Designing a minibinder against ribosomal protein L17

Our target is the 50S ribosomal protein L17 from a Hydrogenedentes bacterium.

Target sequence: MKHRIKHRKLNRLVRERKALMKGLAIRLIEKGRVRTTVARAKELRKFVEPLVTRAKVDTVANRRLVASRLPHKPSVRKLFEDYGAKRFSDRPGGYLRVIKISGFRTGDAARMAEVRWSDRRPGASSRG

Starting binder sequence: MEEEFSEEELEVYIDTFVLVAELVKDGDYELISDDLLEVARDFFEYIEENNNPELMEKIKKKAREEDGADEKEFKKLIKKFKEFIKELQ

Folding the sequences together gives this model.
Amino acid sequence: MKHRIKHRKLNRLVRERKALMKGLAIRLIEKGRVRTTVARAKELRKFVEPLVTRAKVDTVANRRLVASRLPHKPSVRKLFEDYGAKRFSDRPGGYLRVIKISGFRTGDAARMAEVRWSDRRPGASSRG
Amino acid sequence: MEEEFSEEELEVYIDTFVLVAELVKDGDYELISDDLLEVARDFFEYIEENNNPELMEKIKKKAREEDGADEKEFKKLIKKFKEFIKELQ
């Protein structure tokens, strides 16, 4: 009789969750948005937003630190060149928005959400 | 009653599989880490061994929610993933 292939240790699930988080982050950075559960979307925001903050200061040390958390060269480059240096250079945080998709389920936590990049500061002029 | 996966495990496995399968469909192989691929492949092998309609519907629902994949697109997604896994062996 075949043993169950899913008798995994708790440490393995932790590694598997981290791998998924990195994959979602890469897709968010490369595609501009990603859909996942509300809970995972909040975790993704916590994972990515510190990377954007660090990417504001483009040094070899900072690139190495970001790359250690997100081992995908094109995504790291995009964080530094497009988001940290340009889009969010004058914003201290709040780079990502978590938008619930299932708006008609009043009283339920939406199980799905879209994570996407914030616009420039609310209420500020583009020159301001 | 035996549960093969906890709800948490199942969510991670379904989400990982759909993400990897969509990256394969788009030809974005460089976006797939070894750890991510290991999870997606192990889960796919489980699906093939067990042929569970309830589980397949959950995967189909997730693919539709993320990218709007209809039945035809979902079948294509599974076929491309299967071809990709065979090439790795």

Every structure and binding outcome here is a computational estimate, and none has been measured.

We begin with D15E+T16S in the binder, and the predicted verdict is improved binding. The binder's D15 already lies against target L20 and forms a salt bridge with target R40. Glutamate, one carbon longer, keeps both and adds a hydrogen bond to target T36, while binder position 16 only grazes L20 before and after. Elsewhere, binder D35 gains contacts with target A19 and K22, and some packing on target R27, H72 and M112 is lost. The glutamate's reach is a plausible explanation, though the two mutations arrive together. This mutant becomes our working design.

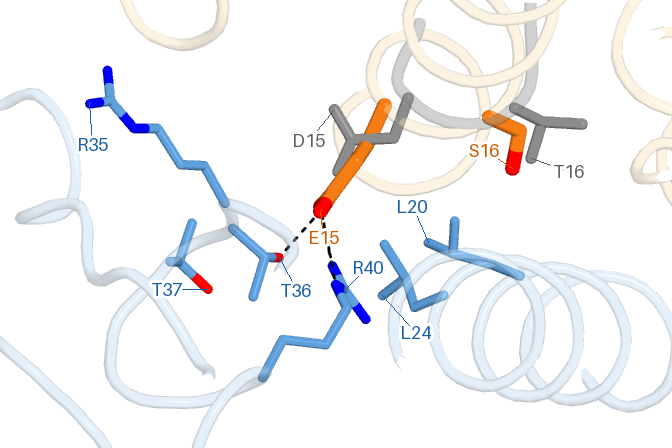
D15E+T16S near target L20, T36 and R40, with old side chains in gray, new ones in orange and target residues in blue. The close-ups each come from a single predicted structure, whose polar contacts are dashed; the description keeps to bonds found in a majority of the models.

With E2Y+E8F, predicted binding is on par with that of the working design. Binder position 2 has no lasting contact with the target either way. Binder E8 gives up its packing and salt bridge with target R17, and phenylalanine puts nothing in their place, so that ion pair appears dispensable. We keep neither mutation.

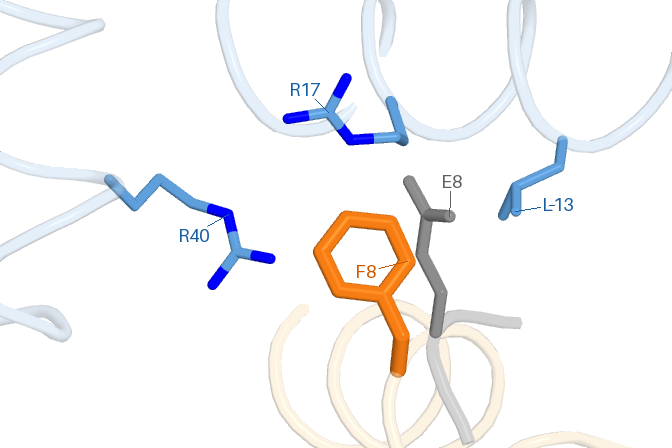
E8F with target L13, R17 and R40.

L19M, placed in the working design, shifts predicted binding very unfavorably. The binder's L19 rests on target G23, L24 and R27, and with methionine the complex can no longer be modelled reliably. Glycine has no side chain, so a neighboring helix can approach it closely. A branched leucine probably fits that spot better than a longer, more flexible methionine. Leucine stays.

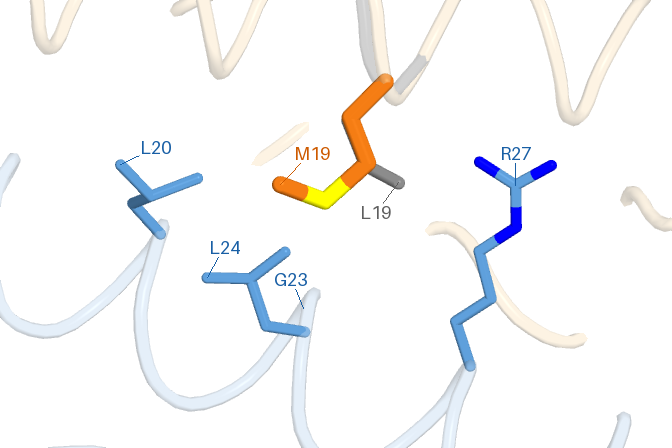
L19M laid onto the earlier design's pose, beside target L20, G23, L24 and R27.

For E9N+S16G+L36I, the predicted verdict is much weaker binding. In the working design, binder E9 leans on target L13, S16 grazes target L20, and L36 covers target A19 and L20. The mutant has no trustworthy placement. Glycine may loosen the first helix, and isoleucine, branching closer to the backbone, may fit poorly, but we cannot separate the three changes. We drop them all.

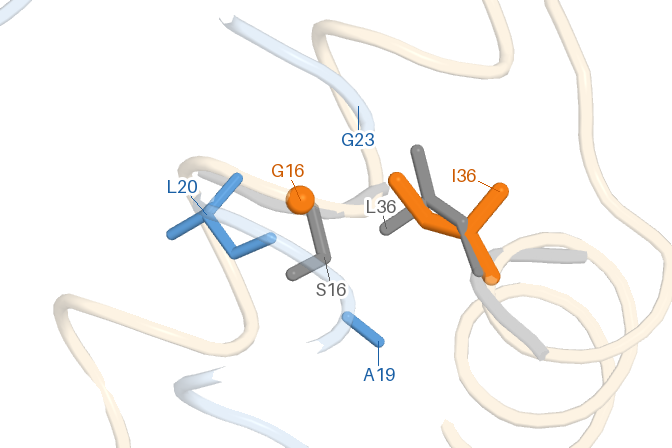
L36I and S16G overlaid on the earlier pose, with target A19, L20 and G23.

After L23Q, binding is expected to be about the same as the working design's. Leucine and glutamine at this binder position both just brush target R27. So slight a contact apparently does not need a hydrophobic side chain. The working design keeps its leucine.

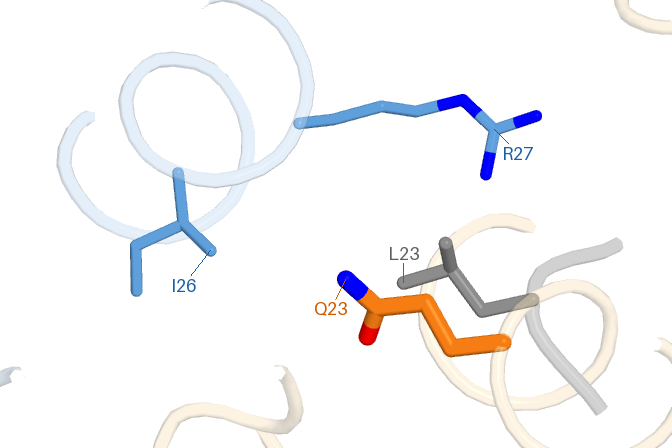
L23Q beside target I26 and R27.

Adding D26Y+L31Y+L36W moves predicted binding sharply downward. Binder D26 hardly reaches target R27, but the loop residue L31 sits against target I26, E30 and K31, and binder L36 against target A19 and L20. With three aromatic rings in their place, no dependable complex emerges. Crowding where the two leucines sat is a reasonable guess, and we discard the mutant.

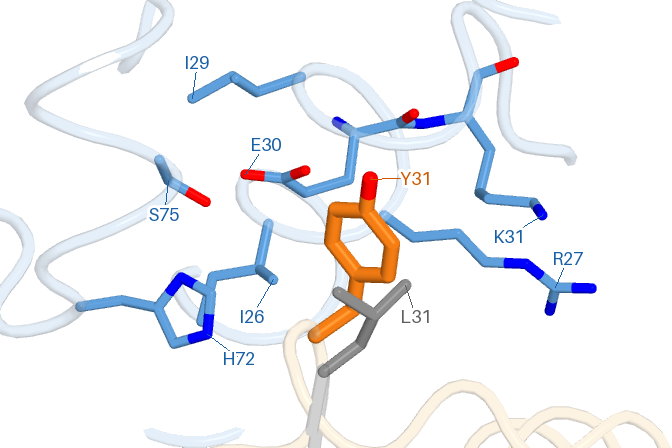
L31Y superimposed on the earlier pose, near target I26, E30, K31 and H72.

The computed verdict on E15Y+S16V is that binding worsens greatly, and the binder's position on the target becomes uncertain. Tyrosine lacks the negative charge that binder E15 offers target R40, and it is unlikely to reproduce the hydrogen bond to target T36. Valine also adds bulk where binder S16 skims target L20. Either could contribute, and neither is kept.

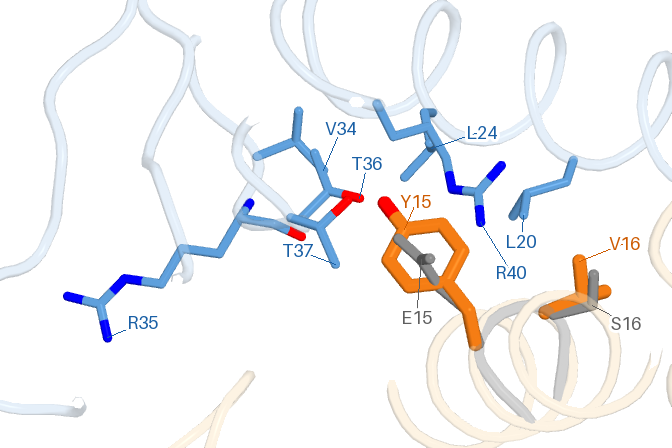
E15Y+S16V on the earlier design's pose, with target L20, T36 and R40.

With F5Y+E8Y+V12D, predicted binding falls far below the working design's, and no convincing arrangement is found. Binder F5 has no stable target contact, and we have seen an aromatic residue tolerated in place of binder E8. That points suspicion at binder V12, which nestles against target L13, E16 and R17. Aspartate would replace a hydrophobic contact with a negative charge beside target E16. That remains an inference, and we leave all three behind.

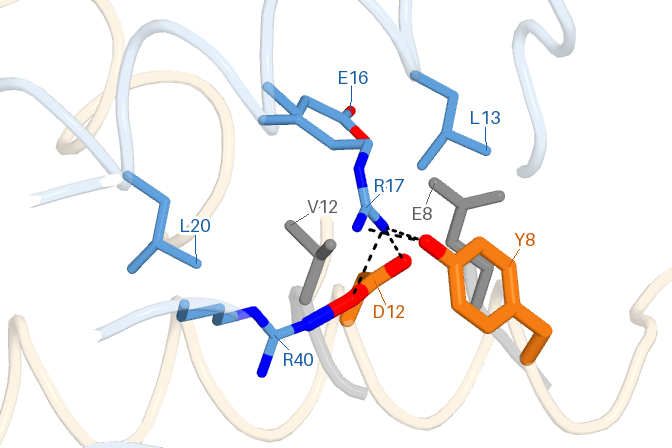
V12D and E8Y with target L13, E16 and R17.

Putting V12N+E15D+D28E into the working design is predicted to hurt binding badly, with no reliable model of the complex. Asparagine makes binder position 12 polar, aspartate shortens the side chain that reaches target T36, and glutamate lengthens the binder's partner for target K31. The starting design binds in the model with D15, so that change alone seems an unlikely cause. Losing the valine again is suggestive. The working design stands.

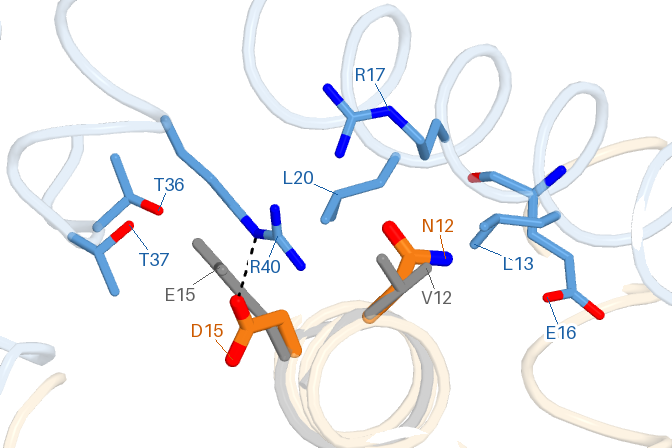
V12N and E15D near target L13, E16, R17, T36 and R40.

For E22D+D67F, the predicted verdict is stronger binding. Binder D67, on the third helix, has no persistent contact in the working design, whereas phenylalanine settles against target T37 and M112. Shortening binder E22 costs its salt bridge with target R27 in this model. Binder E8 also gains packing on target L13, and binder E11 loses a salt bridge with target R40. The new hydrophobic contact may outweigh the losses, though it is not tested alone. We carry both mutations forward.

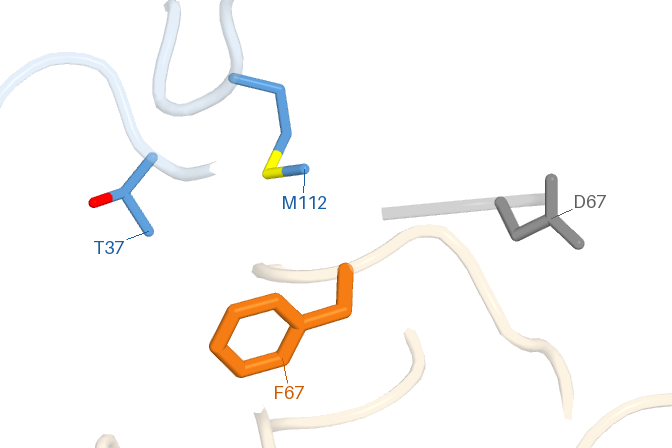
D67F with target T37 and M112, the old binder laid onto the new pose.

After D28E+E30D+L36Y, expected binding is far poorer than the working design's. Binder D28 pairs with target K31, binder E30 makes a backbone hydrogen bond with target H72, and binder L36 touches target L20. The mutant cannot be placed with confidence. Both acidic swaps preserve charge, so the bulky tyrosine is a natural suspect, but D28E has also appeared in a poor mutant before. None of these is retained.

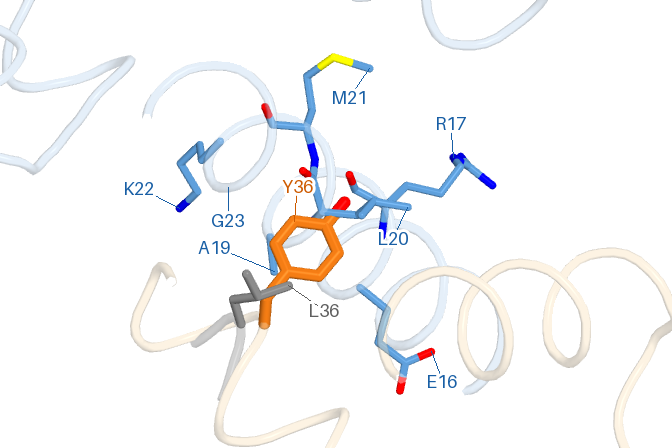
L36Y overlaid on the earlier pose, with target A19, L20 and G23.

E15D+L36E shifts predicted binding strongly for the worse, again without a credible complex. Aspartate at binder position 15 probably falls short of target T36, and glutamate at 36 brings a charge to the hydrophobic target L20. Isoleucine, tryptophan, tyrosine and glutamate at 36 have now all featured in poor mutants. That suggests a need for leucine's shape as well as its hydrophobicity, although each came with other mutations. We keep E15 and L36.

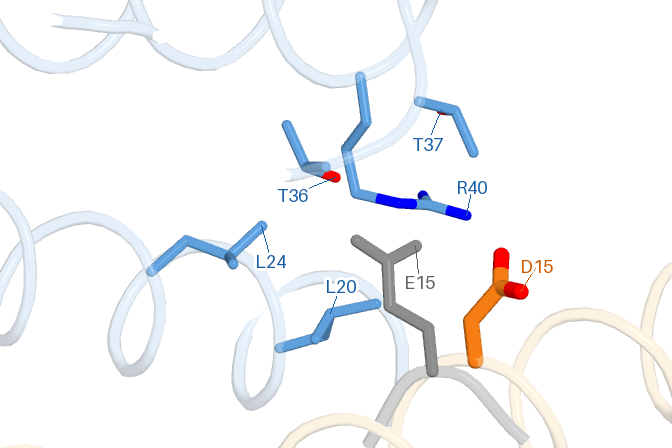
E15D laid onto the earlier pose, beside target L20, T36 and R40.

On L23W, the computed verdict is much worse binding. Tryptophan lies against target R27, as leucine does in the current working design, but the binder shifts on the target. Binder D26 loses its salt bridge with R27 and binder F67 leaves target M112, while binder L36 gains contact with target A19. Since glutamine was tolerated here, the trouble is probably the size of the ring. We set it aside.

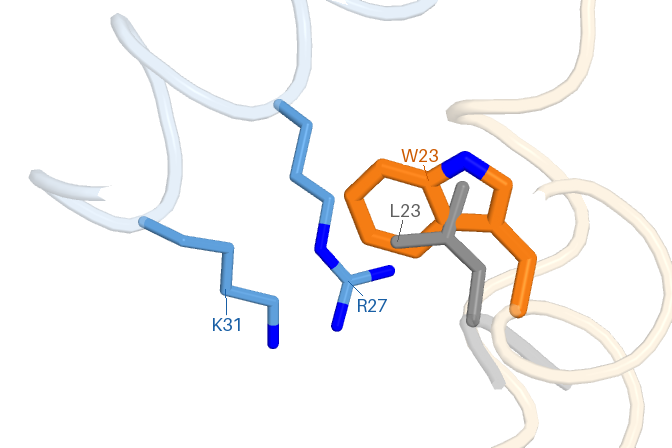
L23W with target R27 and K31.

With K62R, predicted binding is better than the working design's. Binder K62 has no regular contact, and arginine ends up near target R111, a like charge, which does not explain a gain. Nearby, though, binder E65 forms a salt bridge with R111 and packs against target M112, so the benefit may be indirect. The mutant also gains the L36 contact with target A19 and loses the D26 and F67 contacts, just as L23W does, so those changes cannot by themselves explain either outcome. K62R joins the working design.

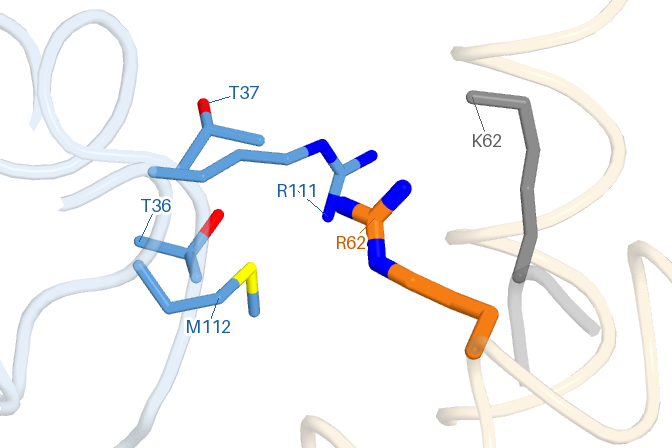
K62R near target R111 and M112, with the old binder superimposed on the new pose.

D35P+E66T, placed in the working design, leaves predicted binding about where it was. Proline gives up binder D35's salt bridge with target K22 and most of its contact with target A19. Threonine at binder position 66 rests on target R35, which glutamate only grazed. Binder E65's bridge to target R111 and binder L31's packing on target K31 also go, as does the like-charge approach of binder R62. Gains and losses may cancel, or these contacts may matter little. We adopt neither mutation.

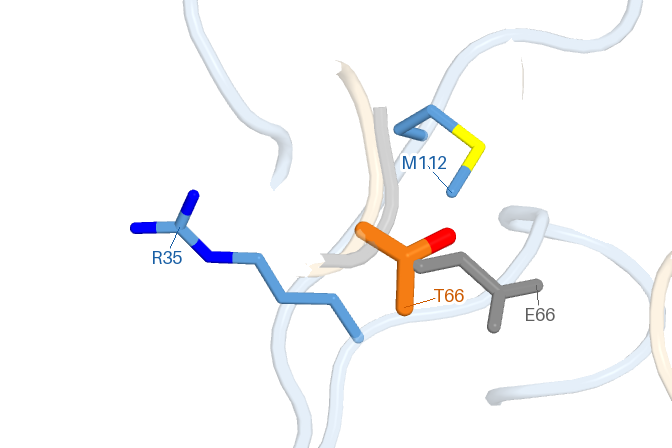
E66T beside target R35 and M112.

For E3R+Y13K+E66D, the predicted verdict is improved binding. Binder Y13 packs against target E16 and hydrogen-bonds to it, and lysine turns this into a salt bridge. Arginine at binder position 3 loses the glutamate's pairing with target K2, and position 66 still only skims target R35 and M112. Binder V12 also loses contact with target L13, and binder L36 with target L20. The new charge pair is the likeliest source of the gain, though it is not isolated. All three mutations go forward.

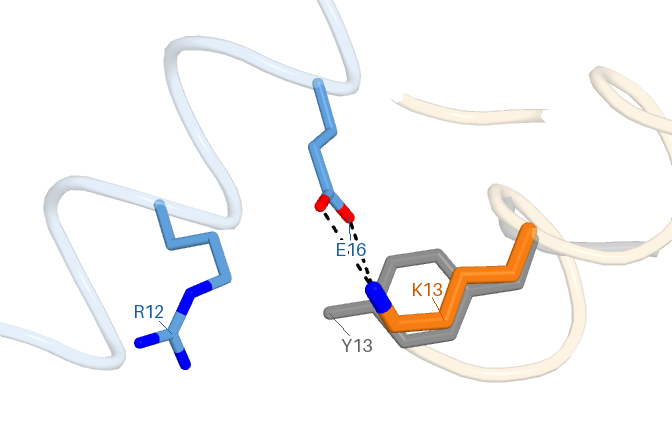
Y13K with target R12 and E16.

After E15I, binding is predicted to be worse than the working design's. Isoleucine still packs against target L20 and R40, and binder V12 gains contact with L20, but the hydrogen bond to target T36 and the salt bridge with R40 disappear. With only one mutation, this is our clearest sign that packing cannot replace the carboxylate here. Glutamate stays.

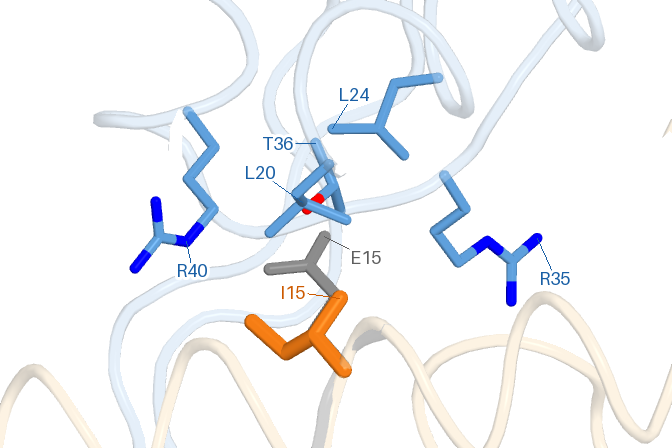
E15I with target L20, T36 and R40.

The best design overall therefore carries E3R+Y13K+D15E+T16S+E22D+K62R+E66D+D67F. It is predicted to bind far better than the start, with a confidently modelled interface. In that model, binder D22 does reach target R27, and binder F67 now rests on R27 too.

Final binder sequence: MEREFSEEELEVKIESFVLVADLVKDGDYELISDDLLEVARDFFEYIEENNNPELMEKIKKRAREDFGADEKEFKKLIKKFKEFIKELQ

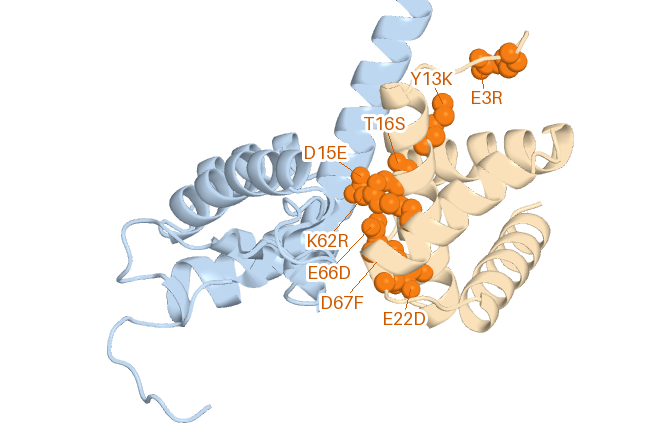
The whole final complex, with the target in pale blue, the binder in pale orange and side chains that differ from the start as orange spheres.

So what does this target want? The predictions favor modestly sized hydrophobic residues along the target helix that runs from L13 to R27. On the binder, that means above all L19 over target G23 and L24. It probably also means V12 against target E16 and R17, L36 against target A19, and L31 against target I26, although those were changed only in combinations.

Around that core, the predictions favor matched charges, most clearly binder E15 reaching target T36 and R40, and probably binder K13 facing target E16. The binder's third helix does well with R62, E65 and F67, while the salt bridges made by binder E8 and D35 look more negotiable. The things to avoid are methionine at binder position 19, tryptophan at 23 and loss of the carboxylate at 15, and, more tentatively, polar residues at 12 and replacements for leucine at 36.